# Side-chain preferences of a minibinder against a TerB family protein

The helical surface addressed here, on a TerB family tellurite resistance protein from Bacteroidota, interleaves leucine, isoleucine and phenylalanine with acidic and basic residues. A binder has to cover the nonpolar side chains without stranding the neighbouring charges away from water.

Target sequence: MNFFNPIKEKMNEKLSLLKELIKLSRVDKEVRDEEYQFLVIIAKTLGISNQELDDIFKKYIEFTPPKLEPHRILQFQRLVLLANVDLELDKKELSHLKKAGFLLGLREEAINKVIQEMHNHERGLIPEKILIDIFKVFHN

Starting design, a three-helix minibinder of 77 residues: MSEEELIEFMRELGEYRREIFQILRKNLKKAREEGDEEAINNNYEHMPDEDRERALELTKKYLPVYMEFSRKAEESQ

Predicted complex (target, then binder):
Amino acid sequence: MNFFNPIKEKMNEKLSLLKELIKLSRVDKEVRDEEYQFLVIIAKTLGISNQELDDIFKKYIEFTPPKLEPHRILQFQRLVLLANVDLELDKKELSHLKKAGFLLGLREEAINKVIQEMHNHERGLIPEKILIDIFKVFHN
Amino acid sequence: MSEEELIEFMRELGEYRREIFQILRKNLKKAREEGDEEAINNNYEHMPDEDRERALELTKKYLPVYMEFSRKAEESQ
């Protein structure tokens, strides 16, 4: 079975994948060169042109956080995991992660605690329950 | 999607991203040092053949995982 046959894939599924990957990469208006080039590789493998990818970016340039707090916390967990890709977080990546948490509507004190906690877990993989408990502690 | 499923998907996606970003960071750094704007803007096409083939191999391996994650994320909304 050929899982990568572009003729058998629906365009809707390809667009949905790119939309989800863009959500994972964009909490603010900036996209790092590495993240964009990663998305280009994915788009090429799916048979999607650079112009089509750029059109999708234009549609999703404005970020709207999830309405429910548990969903905002889960999105932040995904960003924490992505930020630990190379296992060494520099000042720019930490600043981006803090900004992303703030734009998701999360409390700064809880964001800072999560950033501390990720150093206690391999590859920054903080269990969802620990994340929720952190945000419960800092909820007023 | 259950918490356990999400964690497993993110673990696999994290491994894929870690390997791809190592390739991309190396080749983007080289392109910037050389001032090669075309290689910055089309890094995949301008990286060494070995790196491009590895990136394609990784993407083909993990693309089904990403497709399944996307479908489940859509169902949760």
């Amino acid at each position: 079975m050929n899982f990568f046959n572009p003729i058998k894939e629906k365009m809707n599924e390809k667009l949905s994948l790119l939309k989800e990957l863009i959500k994972l990469s964009r909490v603010d208006k900036e996209v790092r060169d590495e993240e964009y080039q990663f998305l280009v590789i994915i788009a090429k493998t799916l048979g999607i042109s650079n112009q089509e990818l750029d059109d999708i970016f234009k549609k999703y340039i404005e970020f709207t956080p999830p309405k429910l707090e548990p969903h905002r916390i889960l999105q932040f967990q995904r960003l924490v995991l992505l930020a630990n890709v190379d296992l060494e977080l520099d000042k720019k990546e930490l600043s981006h992660l803090k900004k992303a948490g703030f734009l998701l509507g999360l409390r700064e004190e809880a964001i800072n605690k999560v950033i501390q906690e990720m150093h206690n877990h391999e590859r920054g993989l903080i269990p969802e329950k620990i994340l929720i408990d952190i945000f419960k502690v800092f909820h007023n | 999607m259950s918490e356990e499923e999400l964690i497993e998907f993110m673990r696999e996606l994290g491994e894929y991203r870690r390997e791809i970003f190592q390739i991309l960071r190396k080749n983007l750094k080289k392109a910037r040092e050389e001032g090669d704007e075309e290689a910055i803007n089309n890094n995949y096409e301008h990286m060494p053949d070995e790196d491009r083939e590895r990136a394609l191999e990784l993407t083909k391996k993990y693309l089904p995982v990403y497709m399944e994650f996307s479908r489940k994320a859509e169902e949760s909304q």

All structures were predicted, and each effect was computed by comparing modelled interfaces rather than measured. Every step made replacements in the parent sequence, meaning the best binder up to that point.

## Contacts around target Gln37 and Phe38

Step 1 changed glutamate 12 to leucine and asparagine 41 to lysine. Binder Glu12 had no steady contact, while the backbone of Asn41 hydrogen-bonded to target Gln37. The pair was predicted to be harmless and was not kept. Leu12 found no partner, and Lys41 retained the bond, plausibly because it came from the main chain.

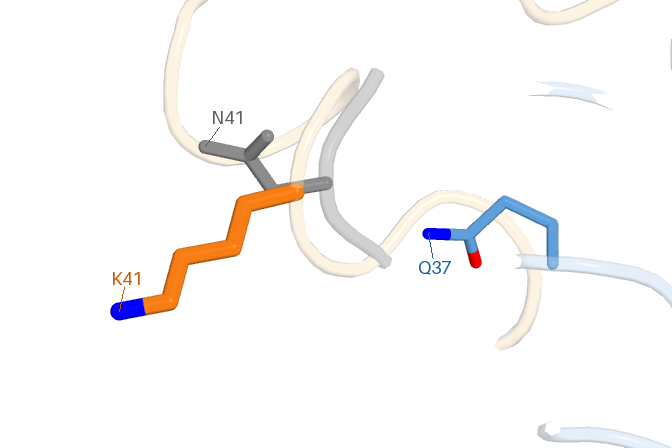
Asparagine 41 to lysine beside target Gln37, with the old side chain gray, the new one orange and target residues blue. Here and below, any dashes link polar atoms that lie close in one sampled model; the text follows the consensus of the predictions, so the two can differ.

Step 2 replaced phenylalanine 21, a first-helix residue lying against target Glu34, Glu35 and Phe38, with isoleucine. The ranking hardly moved, and the parent sequence stood. Ile21 reached both glutamates but not Phe38; a new salt bridge from binder Arg17 to target Asp86 may have compensated.

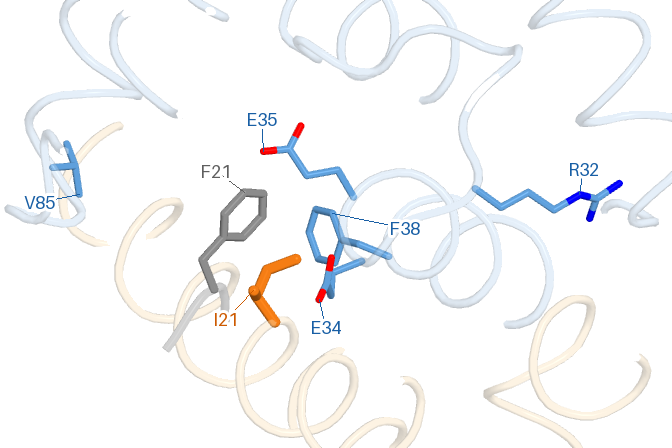
Phenylalanine 21 to isoleucine, with target Arg32, Glu34, Glu35, Phe38 and Val85.

In step 3, lysine 60 to isoleucine altered a third-helix residue that rested on target Phe4. This variant performed like the parent sequence in silico and was set aside. The binder shifted and Ile60 only grazed target Thr45, suggesting that the Phe4 contact was dispensable.

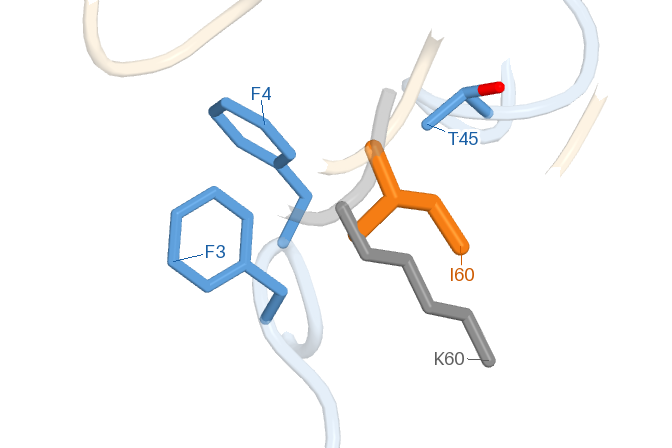
Lysine 60 to isoleucine, with target Phe3, Phe4 and Thr45.

Step 4 combined leucine 24 to glycine with lysine 61 to glutamine. Binder Leu24 nestled against target Gln37, Phe38 and Ile41, whereas Lys61 had no consistent partner. The variant ranked far worse, and no reliable binding arrangement emerged. Glycine removes nonpolar bulk and loosens helices, making it the likelier cause, although the replacements were not separated.

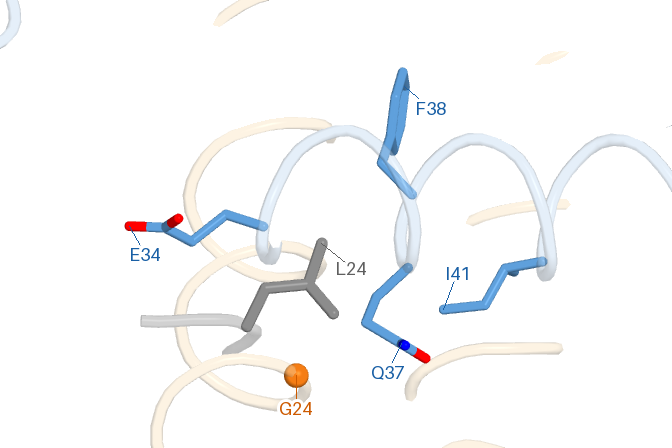
Leucine 24 to glycine, with target Glu34, Gln37, Phe38 and Ile41.

Step 5 introduced glutamine 22 to leucine and tyrosine 44 to phenylalanine. Binder Gln22 made no lasting contact, and Tyr44, in a loop, leaned on target Ile41 and Lys44. Together they were predicted to be helpful, giving a new parent sequence. Leu22 reached target Val85, and Phe44 kept the tyrosine's partners. Either the added nonpolar contact or the loss of a hydroxyl beside Ile41 could have been responsible.

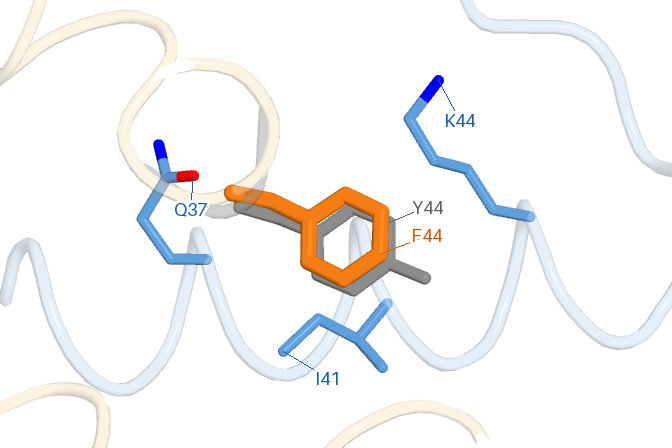
Tyrosine 44 to phenylalanine, with target Gln37, Ile41 and Lys44 and the old binder superposed on the new pose.

Step 6 paired arginine 18 to tyrosine with leucine 24 to arginine. Binder Arg18 skimmed target Leu81 and Leu125, while Leu24 covered target Glu34, Gln37, Phe38 and Ile41. The variant underperformed severely in silico and could not be placed with confidence. A charge probably suited the Phe38 and Ile41 surface poorly, though Tyr18 may have contributed.

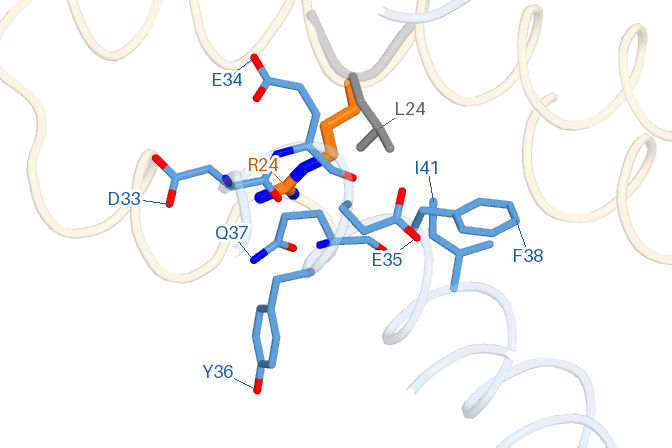
Leucine 24 to arginine, overlaid on the earlier pose, near target Glu34, Gln37, Phe38 and Ile41.

Step 7 shortened isoleucine 20, which touched target Phe38, to valine. No appreciable effect was predicted, so isoleucine stayed. Val20 still met Phe38, implying that the extra carbon mattered little.

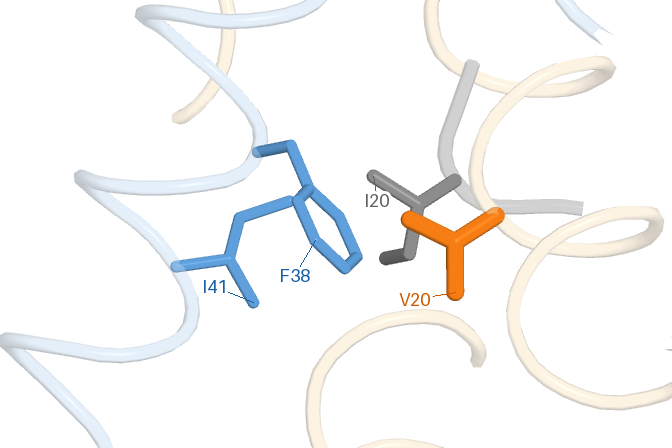
Isoleucine 20 to valine, with target Phe38 and Ile41.

Step 8 changed phenylalanine 21 to methionine; in this parent sequence the ring contacted target Glu34, Glu35, Phe38 and Leu82. The design ranked worse. Met21 lost Leu82 as the binder moved. Since isoleucine had been tolerated earlier, an aromatic ring seemed inessential, and methionine's flexibility may have been the drawback.

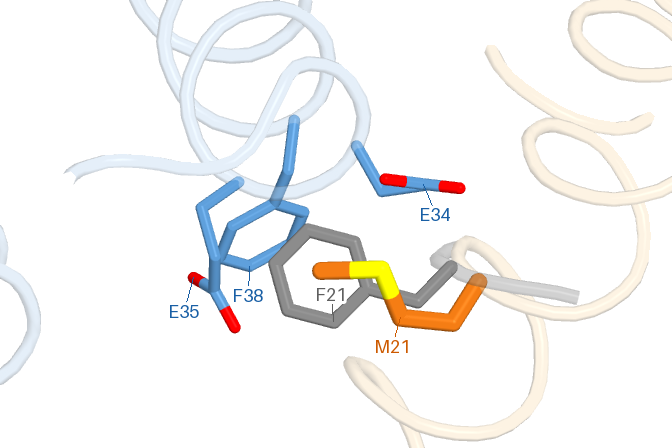
Phenylalanine 21 to methionine, with target Glu34, Glu35 and Phe38 and the old binder superposed on the new pose.

## The flanks of the interface

In step 9, alanine 73 to isoleucine enlarged a third-helix residue that sat against target His71. This was predicted to destabilize the complex. In a shifted pose, Ile73 lay against target Glu20 and Arg78, charged groups that a bulky hydrocarbon probably complemented poorly.

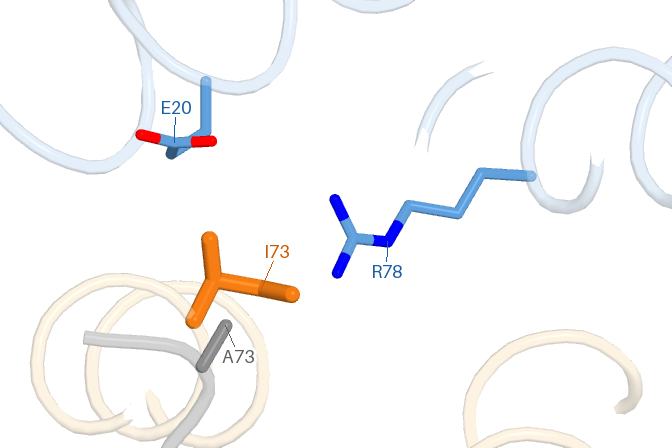
Alanine 73 to isoleucine, with target Glu20 and Arg78 and the old binder superposed on the new pose.

Step 10 changed asparagine 41, whose backbone bonded to target Gln37, to tyrosine. The variant underperformed the parent sequence in silico. Tyr41 merely brushed target Tyr36 and Gln37, and binder residues 41 and 43 both lost their backbone bonds to Gln37. The ring may have displaced this segment where the slimmer lysine had not.

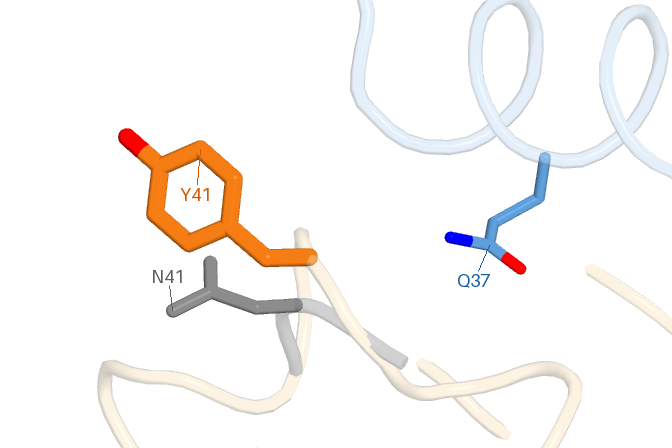
Asparagine 41 to tyrosine, beside target Gln37.

Step 11 exchanged methionine 10 for leucine. This first-helix residue contacted target Ile73, Leu74, Gln77, Glu128, Leu131 and Ile132, and its backbone bonded to Gln77. The replacement outperformed the parent sequence in silico and was carried forward. Leu10 kept everything except Leu131, so its own contacts did not explain the gain; a less flexible side chain may have filled the pocket at lower entropic cost.

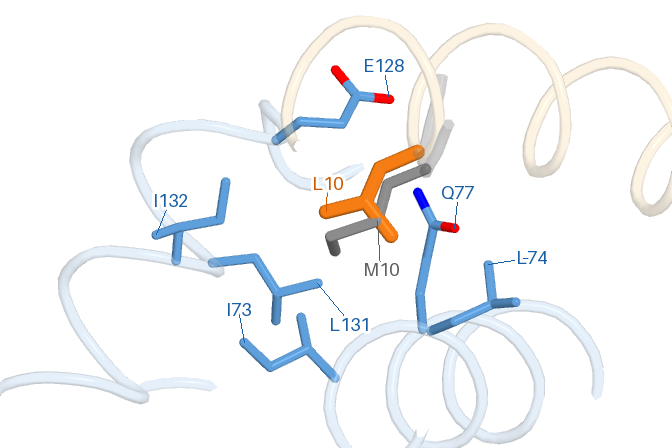
Methionine 10 to leucine, with target Ile73, Leu74, Gln77, Glu128, Leu131 and Ile132.

## The third helix and the adjoining surface

Step 12 replaced leucine 63, which packed against target Ile42, Thr45 and Leu46, with asparagine. The predicted harm was large. Asn63 scarcely reached Leu46, the binder moved, and binder Glu3 lost its salt bridges to target Lys129 and Lys136. A short polar amide evidently could not stand in for leucine on this largely nonpolar patch.

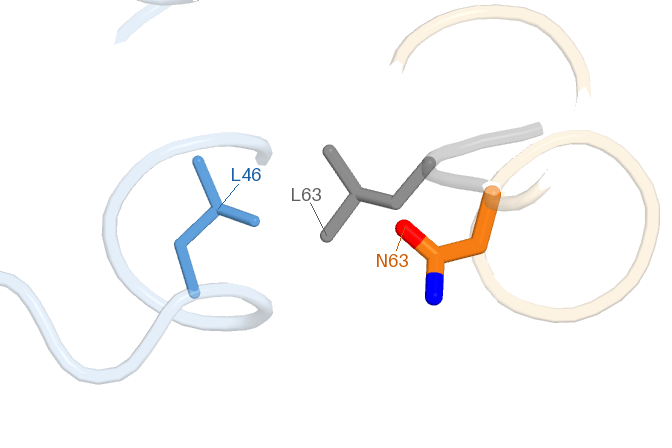
Leucine 63 to asparagine, with target Leu46 and the old binder superposed on the new pose.

Step 13 made leucine 63 to histidine alongside alanine 73 to aspartate. Binder Leu63 occupied the same patch, and Ala73 now touched target Pro70. This design ranked far below the parent sequence, with no dependable pose. Both replacements put polar groups at nonpolar contacts, and either could have been at fault.

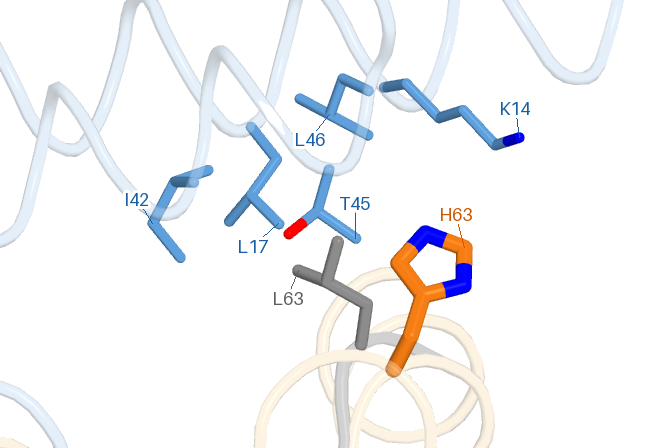
Leucine 63 to histidine, overlaid on the earlier pose, with target Lys14, Leu17, Ile42, Thr45 and Leu46.

In step 14, phenylalanine 69 to glutamate removed a ring that lay on target Pro70, His71 and Leu74. The replacement was predicted to destabilize the complex greatly. Glu69 held no steady contact and the binder shifted, presumably because a carboxylate prefers water to the surface the ring had covered.

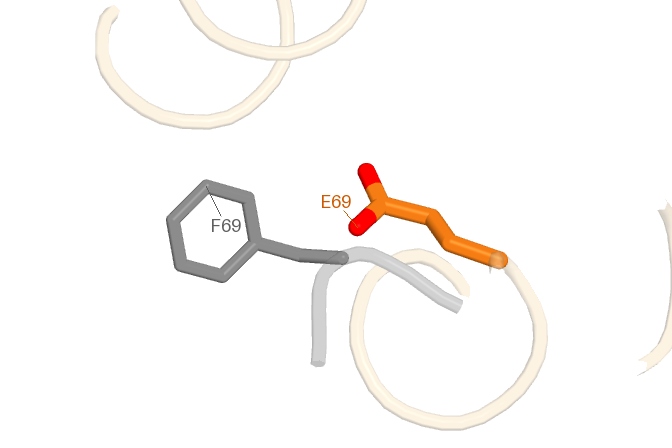
Phenylalanine 69 to glutamate, with the old binder superposed on the new pose and no target residue near enough to draw.

Step 15 joined leucine 63 to aspartate with phenylalanine 69 to isoleucine, altering the binder's contacts with both the target's Ile42 patch and its Pro70 patch. The variant underperformed by a wide margin in silico, and its placement was uncertain. Aspartate fitted the pattern of poorly tolerated polar residues at position 63, but Ile69 was never assessed alone.

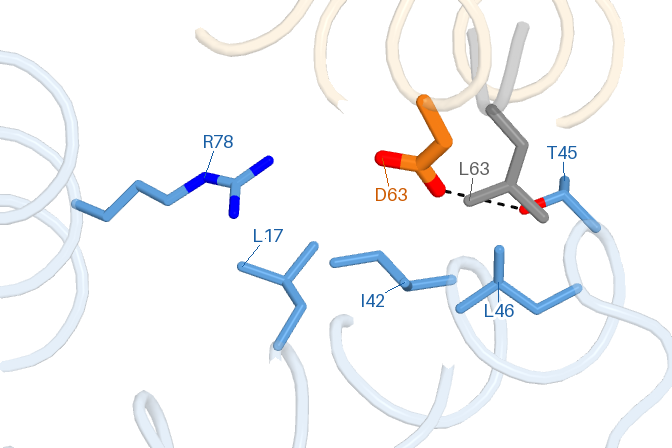
Leucine 63 to aspartate, with target Leu17, Ile42, Thr45, Leu46 and Arg78.

Step 16 brought together arginine 17 to tyrosine and proline 64 to alanine. Binder Arg17, in the first helix, touched target Leu74, hydrogen-bonded to Gln77 and pressed against the like-charged Arg78; Pro64 had no stable partner. The pair was predicted to stabilize the complex and was adopted. Tyr17 hydrogen-bonded to target Glu35 and packed against Phe38, Arg78, Leu81 and Leu82, while Ala64 remained out of contact. Tyrosine probably relieved repulsion while covering nonpolar surface, but removing a proline may also have steadied the third helix.

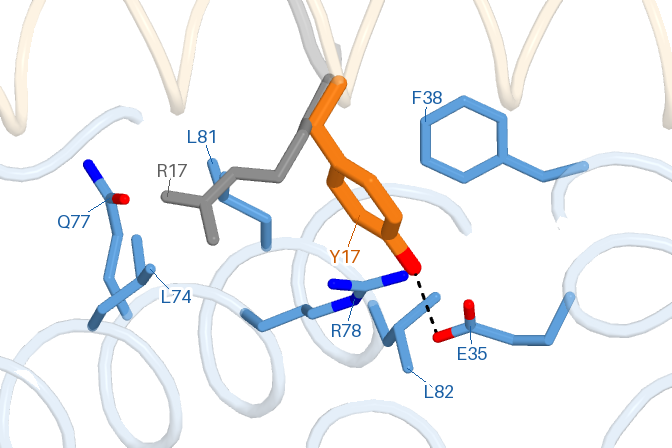
Arginine 17 to tyrosine, with target Glu35, Phe38, Leu74, Gln77, Arg78, Leu81 and Leu82.

## The interface as a whole

The best design came from step 16 and carried Leu10, Tyr17, Leu22, Phe44 and Ala64. It ranked far better than the starting design, and its interface was predicted with confidence.

Final sequence: MSEEELIEFLRELGEYYREIFLILRKNLKKAREEGDEEAINNNFEHMPDEDRERALELTKKYLAVYMEFSRKAEESQ

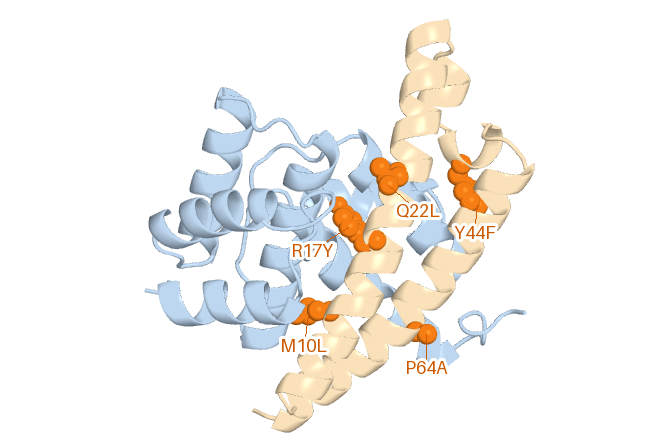
The final complex, with the target pale blue, the binder pale orange and side chains differing from the start as orange spheres.

The predictions favored nonpolar binder side chains at several separate patches: Leu24 on target Phe38 and Ile41, Leu63 on target Ile42 and Leu46, Phe69 on target Pro70 and Leu74, and Leu10 on target Leu74 and Ile132. Support was most direct at positions 10, 63 and 69, which were varied alone. Tyr17 suited the mixed surface between target Glu35 and Leu82, and Phe44 suited target Ile41, although each arrived with another replacement. Salt bridges from binder Glu3, Arg25, Arg32 and Glu45 bordered this core but were not tested directly.

The predictions disfavored polar or charged residues at binder positions 63 and 69, methionine at 21, tyrosine at 41 and isoleucine in place of the small Ala73. Glycine or arginine at 24 was probably also best avoided.